User: The target is the cyanobacterial heterocyst frequency control protein PatD: MSIDAFRQSYAALHQQLEQFQAIAVQDDPQWMRTSFARIQQDFQQIVQQFDAIDLPHPIPACQTEISKQLRLLGMDVMYLQAARLSTTADNRRSQLLDRVEMLKGFCETVLSAISAEPT

The starting binder is a nanobody: QVQLVESGGGPVEAGGSLRLSCAASGRISGRLVLAWFRQAPGKEREFLSVLIWRSDFTSIADSVKGRFTMSRDPAKITVYLQMNGLKPEDTAVYYCAASHRFNLVKMTNGGAYDDWGQGTQVTVSS

Structure prediction before any mutation:
């Protein structure tokens, strides 16, 4: 039950990152802020709720990096919203989208590490 | 696709050091992963290290941990393999590989990589 709930929580986090990515492409600032806040909250809950689970390598390292990258994603959101030139906004959106892809990759690594076979 | 060019190989005496370079060009994404492999004559290709381009996160194979380190220069889209304390057993062709299918559990397998360099020879004399 606990490991199944952990897996479900990371699958949900991955889906939220996909939804955030779609919102960022559509350039909807309020939806971006709301979606980012949910992602950050959901990740914090994963770390808090499953702290007692013996997590296999490389999951602890992935969680440390996800924490760092979510803080940086929050800065990306602020910088994109502060952009006044379309060229600056395009560059900042590209950097933001690259970070979302990386975060999805770490989530996928976690999901692979808790199953015998990747899905 | 990602084009990869390795350099920095050559002869070296046992106990010596070399730094290999891999210059990457082409499509760069947040999922870009760069790795070093080596292949000694008559042996299977061996995973050495991996770097996630966007995060600078690295992982290194236990067999070379403490002797080899991987790093990057983001200005040039270049990764390095610093090799210290070289042994005759390190004699091999060293390959750089790239993938956009980022998954660290799978990245020790050469089949996870779509693009490969031509390799650079390292020869360690006793």
């Amino acid at each position: 039950m606990s490991i199944d709930a952990f897996r479900q929580s990371y699958a949900a986090l991955h889906q939220q990152l996909e939804q955030f990515q779609a919102i960022a492409v559509q350039d909807d600032p309020q939806w971006m802020r709301t979606s980012f806040a949910r992602i950050q909250q959901d990740f914090q809950q994963i770390v808090q709720q499953f702290d007692a689970i013996d997590l296999p390598h490389p999951i602890p390292a992935c969680q440390t990096e996800i924490s760092k990258q979510l803080r940086l994603l929050g800065m990306d959101v602020m910088y994109l919203q502060a952009a006044r030139l379309s060229t600056t906004a395009d560059n900042r959106r590209s950097q933001l989208l690259d970070r979302v892809e990386m975060l999805k990759g770490f989530c996928e690594t976690v999901l692979s590490a808790i199953s015998a076979e990747p899905t | 696709q990602v084009q990869l060019v390795e350099s920095g190989g050559g002869p070296v005496e046992a106990g010596g050091s070399l730094r290999l370079s891999c210059a990457a060009s082409g499509r760069i994404s947040g999922r870009l992963v760069l790795a070093w492999f080596r292949q000694a004559p008559g042996k299977e290709r061996e995973f050495l290290s991996v770097l996630i381009w966007r995060s600078d996160f690295t992982s290194i194979a236990d067999s070379v941990k403490g002797r080899f380190t991987m790093s990057r220069d983001p200005a040039k889209i270049t990764v390095y393999l610093q090799m210290n304390g070289l042994k005759p057993e390190d004699t091999a062709v060293y390959y750089c590989a790239a993938s956009h299918r980022f998954n660290l559990v799978k990245m020790t397998n050469g089949g996870a990589y779509d693009d490969w360099g031509q390799g650079t020879q390292v020869t360690v004399s006793s």

What does the site look like?

Expert: It is mostly helical. The target offers nonpolar surface at Ala61, Met102, Gly105, Phe106, Ala113 and the loop residue Pro58, alongside polar Thr109 and Ser112 and acidic Glu65, Asp98, Glu101 and Glu108. Numbering is sequential along each chain, with no antibody scheme. Every structure and binding effect here is computed, and none is measured.

User: Each edit is to the binder, and each mutant is compared with the best design so far, the reference. Should I expect Phe57Arg to boost binding?

Expert: No, expect a steep decline. Phe57, in CDR2, rests against the target's Ala61 and Phe106, and with arginine the binder has no reliable placement. A charged side chain probably suits that nonpolar patch poorly. The starting design remains the reference.

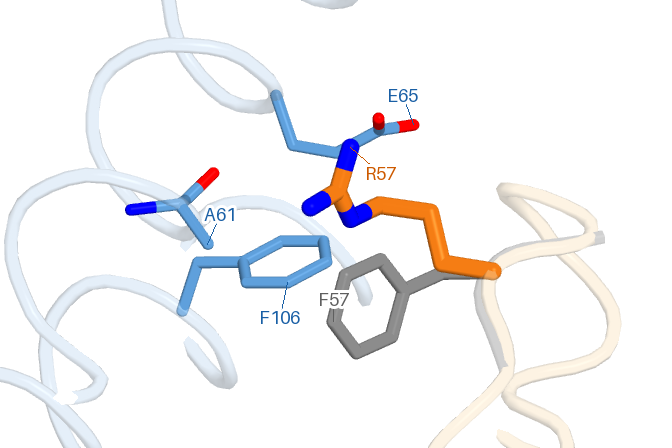
Phe57Arg laid onto the earlier pose near the target's Ala61, Glu65 and Phe106, with the old side chain gray, the new one orange and target residues blue. The close-ups each come from a single predicted structure, whose polar contacts are dashed; only those that persist from model to model count as bonds in the text.

User: With Ile52Met/Gly110Pro, does the binder become less sticky toward the target?

Expert: No, it is predicted to become much stickier, making this the new reference. Met52 in CDR2 touches the target's Met102 and Phe106, as isoleucine does. Position 110 in CDR3 makes no lasting contact either way, though proline may stiffen the loop. The binder's Arg31 gains a hydrogen bond to the backbone of the target's Glu101, while a few other contacts come and go. Neither edit can be credited alone.

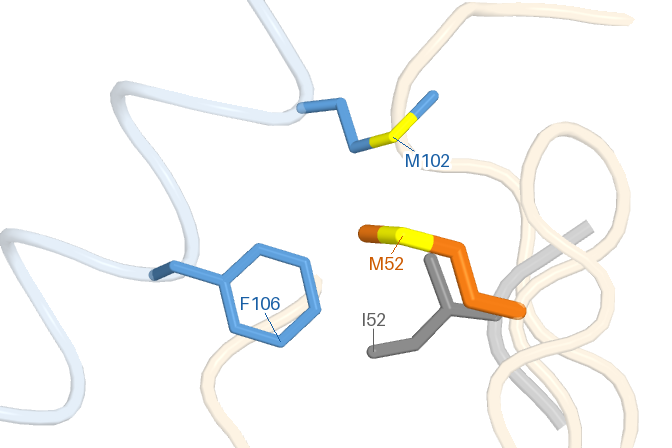
Ile52Met beside the target's Met102 and Phe106.

User: Is binding impaired by Asn103Gln/Val105Gln?

Expert: Yes, severely impaired in the prediction, with no dependable pose. In the reference's CDR3, Asn103 hydrogen-bonds to the target's Ser112 and Glu108 backbone, while Val105 sits against its Pro58, Ser112 and Ala113. Glutamine could overshoot the first spot or be too polar for the second.

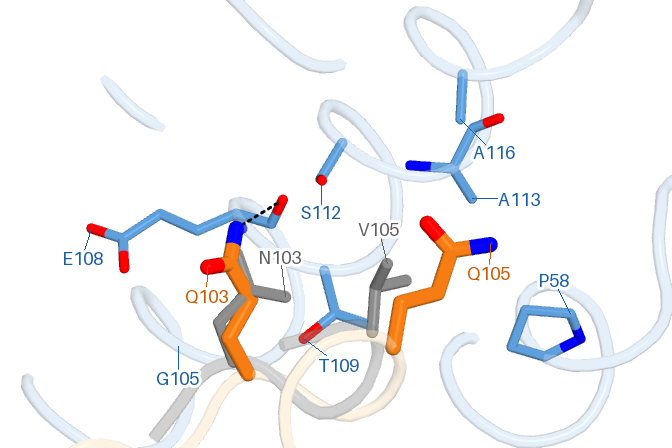
Asn103Gln/Val105Gln near the target's Pro58, Glu108, Ser112 and Ala113.

User: True or false: Arg54Val/Ser55Met/Phe57Ile would cost the binder some of its binding.

Expert: True, a great deal of predicted binding is lost, and the complex becomes uncertain. In the reference, Arg54 forms a salt bridge with the target's Asp98, Ser55 touches its Met102, and Phe57 meets its Glu65 and Phe106. The mutant gives up a charge, a small hydroxyl side chain and an aromatic ring together, so the cause is unresolved.

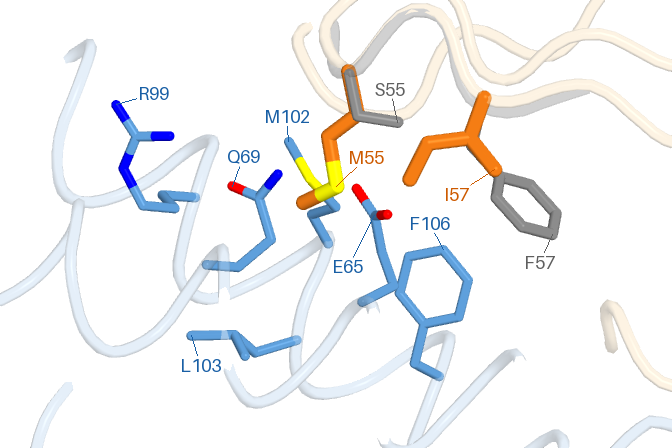
Ser55Met and Phe57Ile laid onto the earlier pose near the target's Glu65, Met102 and Phe106.

User: Should I expect Ser29Tyr/Gly30Leu to boost binding?

Expert: No, expect a large drop, with no convincing pose. In CDR1, Ser29 only grazes the target's Asp98, but Gly30 hydrogen-bonds to it through the backbone. Bulky replacements may prevent that close approach, or the loop may need glycine's flexibility.

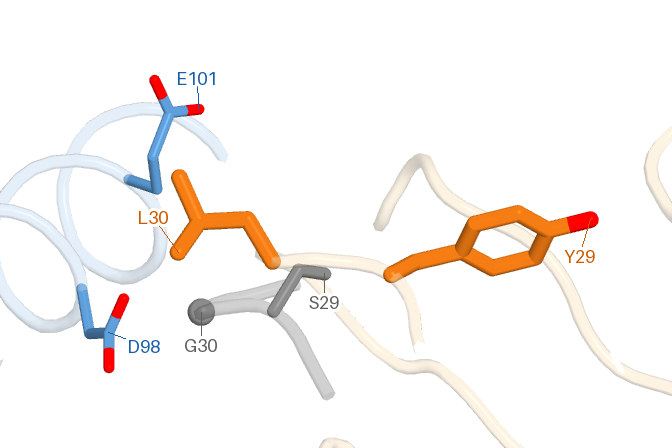
Ser29Tyr/Gly30Leu near the target's Asp98 and Glu101.

User: Does Val105Leu make the binder less sticky?

Expert: Yes, less sticky according to the model. Leucine touches the same target residues as valine, Pro58, Ser112 and Ala113, so the contacts don't explain the decline. The shorter valine may simply fit better, and it stays.

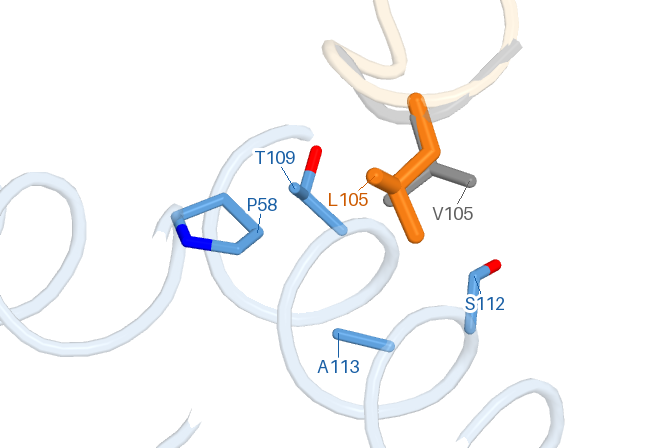
Val105Leu beside the target's Pro58, Ser112 and Ala113.

User: Is binding impaired by Met52Pro/Phe102Tyr?

Expert: Yes, predicted binding is badly impaired, and no trustworthy pose emerges. The reference's Met52 covers the target's Met102 and Phe106, and its Phe102, in CDR3, lies over the target's Gly105 and Phe106. Glycine leaves the helix surface open for a ring to lie close, perhaps with no room for tyrosine's hydroxyl. This mutant cannot separate that from the proline's effect.

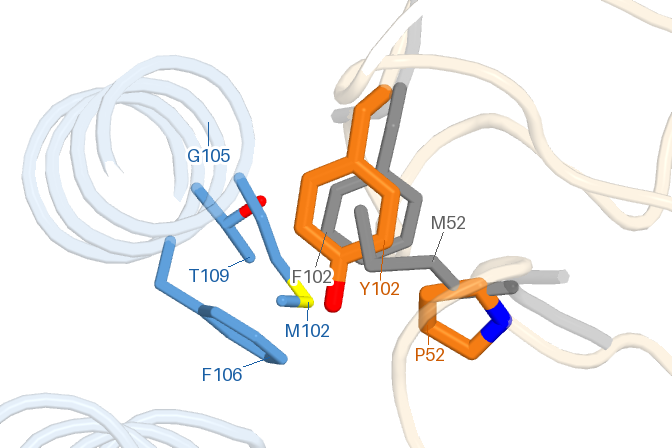
Met52Pro/Phe102Tyr near the target's Met102, Gly105 and Phe106.

User: True or false: Ala112Val would cost the binder some binding.

Expert: False; it gains predicted binding and becomes the reference. This CDR3 position has no consistent target contact before or after, so the interface offers no explanation. Valine might help support the loop's shape.

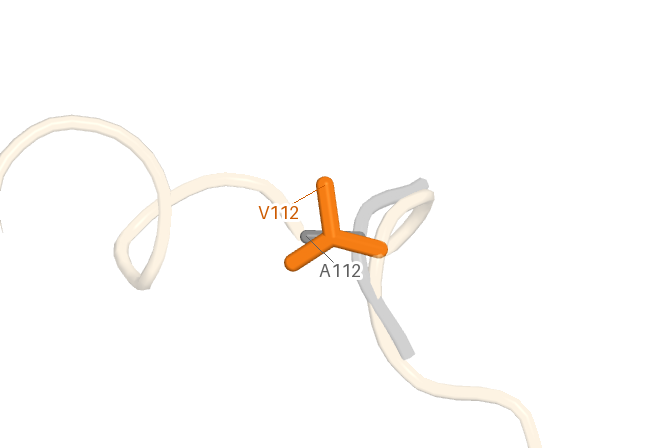
Ala112Val, with no target residue close enough to be drawn.

User: Should I expect a boost from Arg31Leu/Phe57Leu/Phe102Tyr?

Expert: No, expect a sharp decline, with the binder's position left uncertain. Leucine cannot make Arg31's salt bridges to the target's Glu101 and Glu108, and both phenylalanines touching the target's Phe106 change too. Any of these could matter. Phe102Tyr now features in two poor mutants, though never alone.

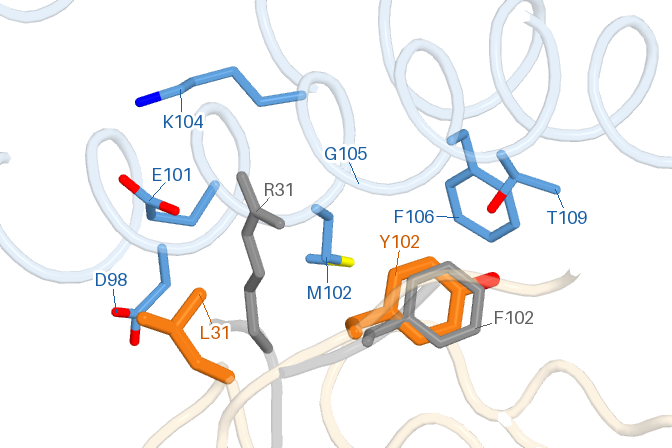
Arg31Leu and Phe102Tyr laid onto the earlier pose near the target's Glu101, Gly105 and Phe106.

User: With Val33Ala/Met52Pro/Arg54Gln, does the binder become less sticky?

Expert: No, it is predicted to become stickier, and all three edits join the reference. Position 33 in CDR1 has no stable target contact either way. Pro52 keeps the target's Phe106 but leaves its Met102. Gln54 gives up the salt bridge to the target's Asp98, yet lies against both Asp98 and Met102. The binder's Ser55 gains a hydrogen bond to the target's Glu65, and its Val105 loses touch with Ala113.

The credit can't be divided, but that salt bridge is dispensable here. Proline is also acceptable at 52 in this setting, which casts more suspicion on Phe102Tyr.

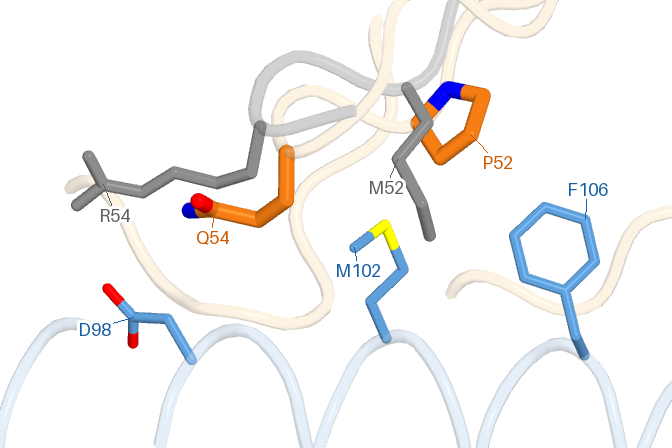
Met52Pro and Arg54Gln beside the target's Asp98, Met102 and Phe106.

User: Is binding impaired by Leu104Tyr?

Expert: Yes, strongly impaired in the model. Like leucine, this CDR3 tyrosine touches the target's Pro58 and Thr109 and keeps a backbone hydrogen bond to Thr109. The binder's Phe57 even adds a contact with the target's Cys62. These contacts don't account for the loss, though the larger ring may fit awkwardly.

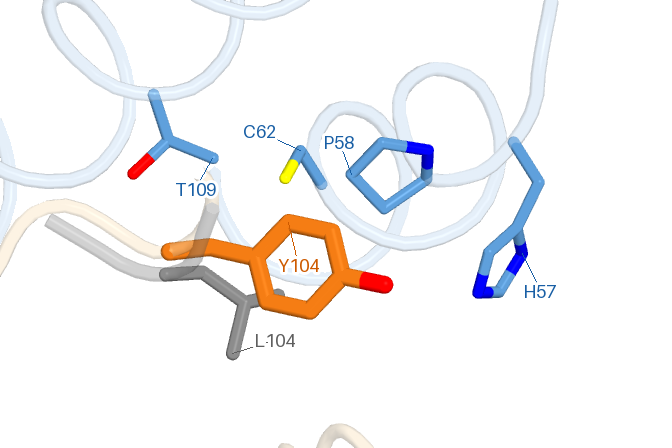
Leu104Tyr near the target's Pro58, Cys62 and Thr109.

User: True or false: Asn103Ser/Leu104Asn would cost the binder some binding.

Expert: True, much of the predicted binding is lost. Ser103 hydrogen-bonds to the target's Thr109 and Gly105 backbone, in place of Ser112 and the Glu108 backbone. Asn104 loses leucine's contacts with the target's Pro58 and Thr109, and its backbone bonds to Glu108 instead. The new hydrogen bonds apparently cannot make up for the original ones and the nonpolar contact together.

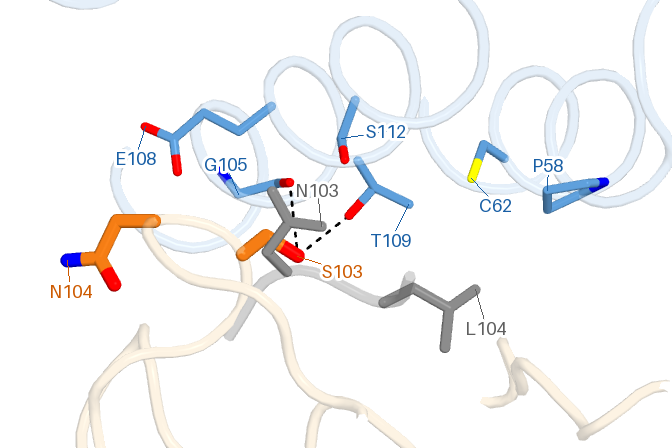
Asn103Ser/Leu104Asn near the target's Pro58, Gly105, Glu108, Thr109 and Ser112.

User: Should I expect Gly30Asp to boost binding?

Expert: No, expect a major decline, without a credible pose. The glycine backbone bonds to the target's Asp98, and aspartate would bring a negative charge close to that acid and Glu101. Repulsion is plausible, but the neutral Ser29Tyr/Gly30Leu mutant also fares poorly, so losing glycine may itself be the problem.

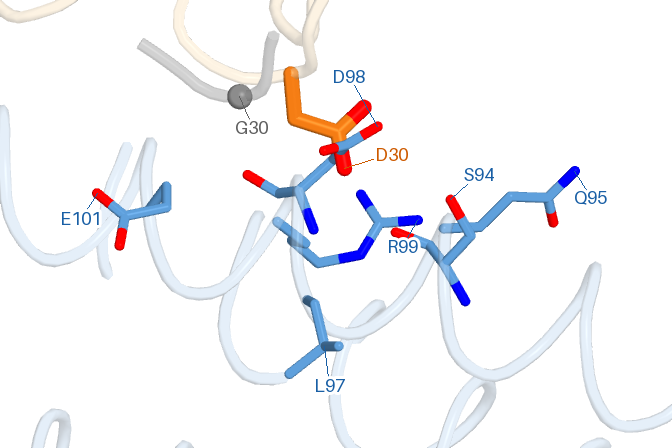
Gly30Asp laid onto the earlier pose near the target's Asp98 and Glu101.

User: Does Ala33Val/Leu104Gly/Val105Gly leave the binder less sticky?

Expert: Yes, far less sticky in the prediction. The restored Val33 still has no regular target contact. The glycines abandon the target's Pro58, and the backbone bond from binder position 104 moves from Thr109 to Glu108. The whole binder shifts: Gly30 loses its bond to the target's Asp98, and Arg31 trades its Glu101 salt bridge for one with Asp98. This suggests the two nonpolar CDR3 side chains help hold the pose.

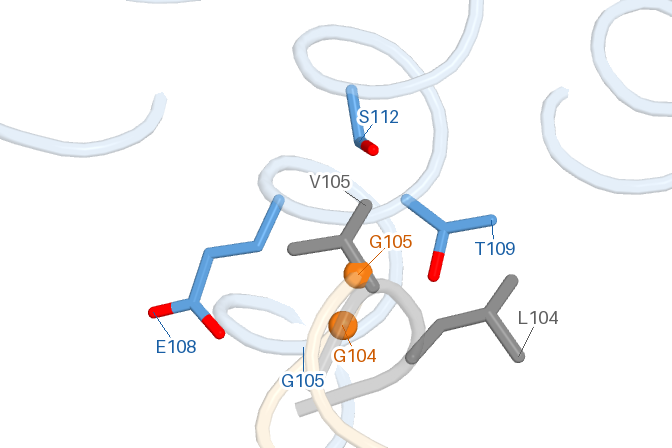
Leu104Gly and Val105Gly near the target's Glu108, Thr109 and Ser112, with the old binder laid onto the new pose.

User: Is binding impaired by Arg31Asn?

Expert: Yes, heavily impaired, the model predicts. Arg31 lies along the target's Glu101 and Gly105 and forms salt bridges with Glu101 and Glu108. Short, neutral asparagine only brushes Glu101, and the binder's Asn103 also loses its bond to the Glu108 backbone. Arginine's reach and charge probably both matter.

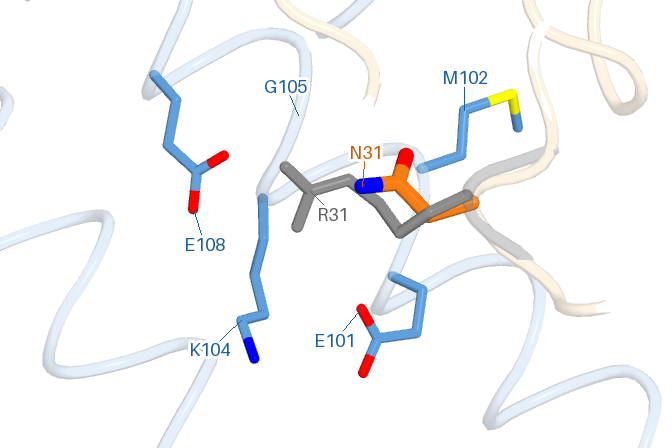
Arg31Asn near the target's Glu101, Gly105 and Glu108.

User: Which design comes out best, and what does this target want?

Expert: The best carries Val33Ala/Ile52Pro/Arg54Gln/Gly110Pro/Ala112Val. It has a confidently modelled interface and much better predicted binding than the start: QVQLVESGGGPVEAGGSLRLSCAASGRISGRLALAWFRQAPGKEREFLSVLPWQSDFTSIADSVKGRFTMSRDPAKITVYLQMNGLKPEDTAVYYCAASHRFNLVKMTNPGVYDDWGQGTQVTVSS

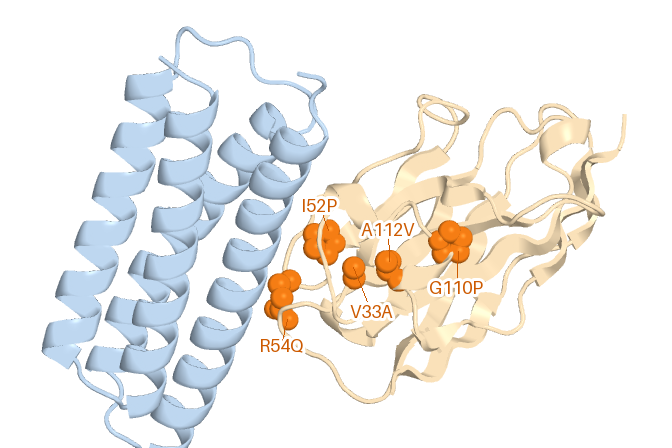
The final complex, with the target pale blue, the binder pale orange and side chains that differ from the start as orange spheres.

In the binder's CDR1, the predictions favor glycine at 30, its backbone bonded to the target's Asp98, and a long, positive arginine at 31 bridging the target's Glu101 and Glu108. Around the target's Phe106, they favor phenylalanine at binder positions 57 and 102, although only 57 is tested alone. In CDR3, they favor Asn103 for hydrogen bonds to the target's Glu108 backbone and Ser112, then medium-sized, nonpolar Leu104 and Val105 against its Pro58.

There is more freedom at binder positions 52 and 54, where proline and neutral glutamine are accepted, and away from the interface, where Ala112Val improves predicted binding. The predictions argue against a charge at 57, an acidic or bulky residue at 30, a short neutral one at 31, and either enlarging or stripping the side chains at 104 and 105.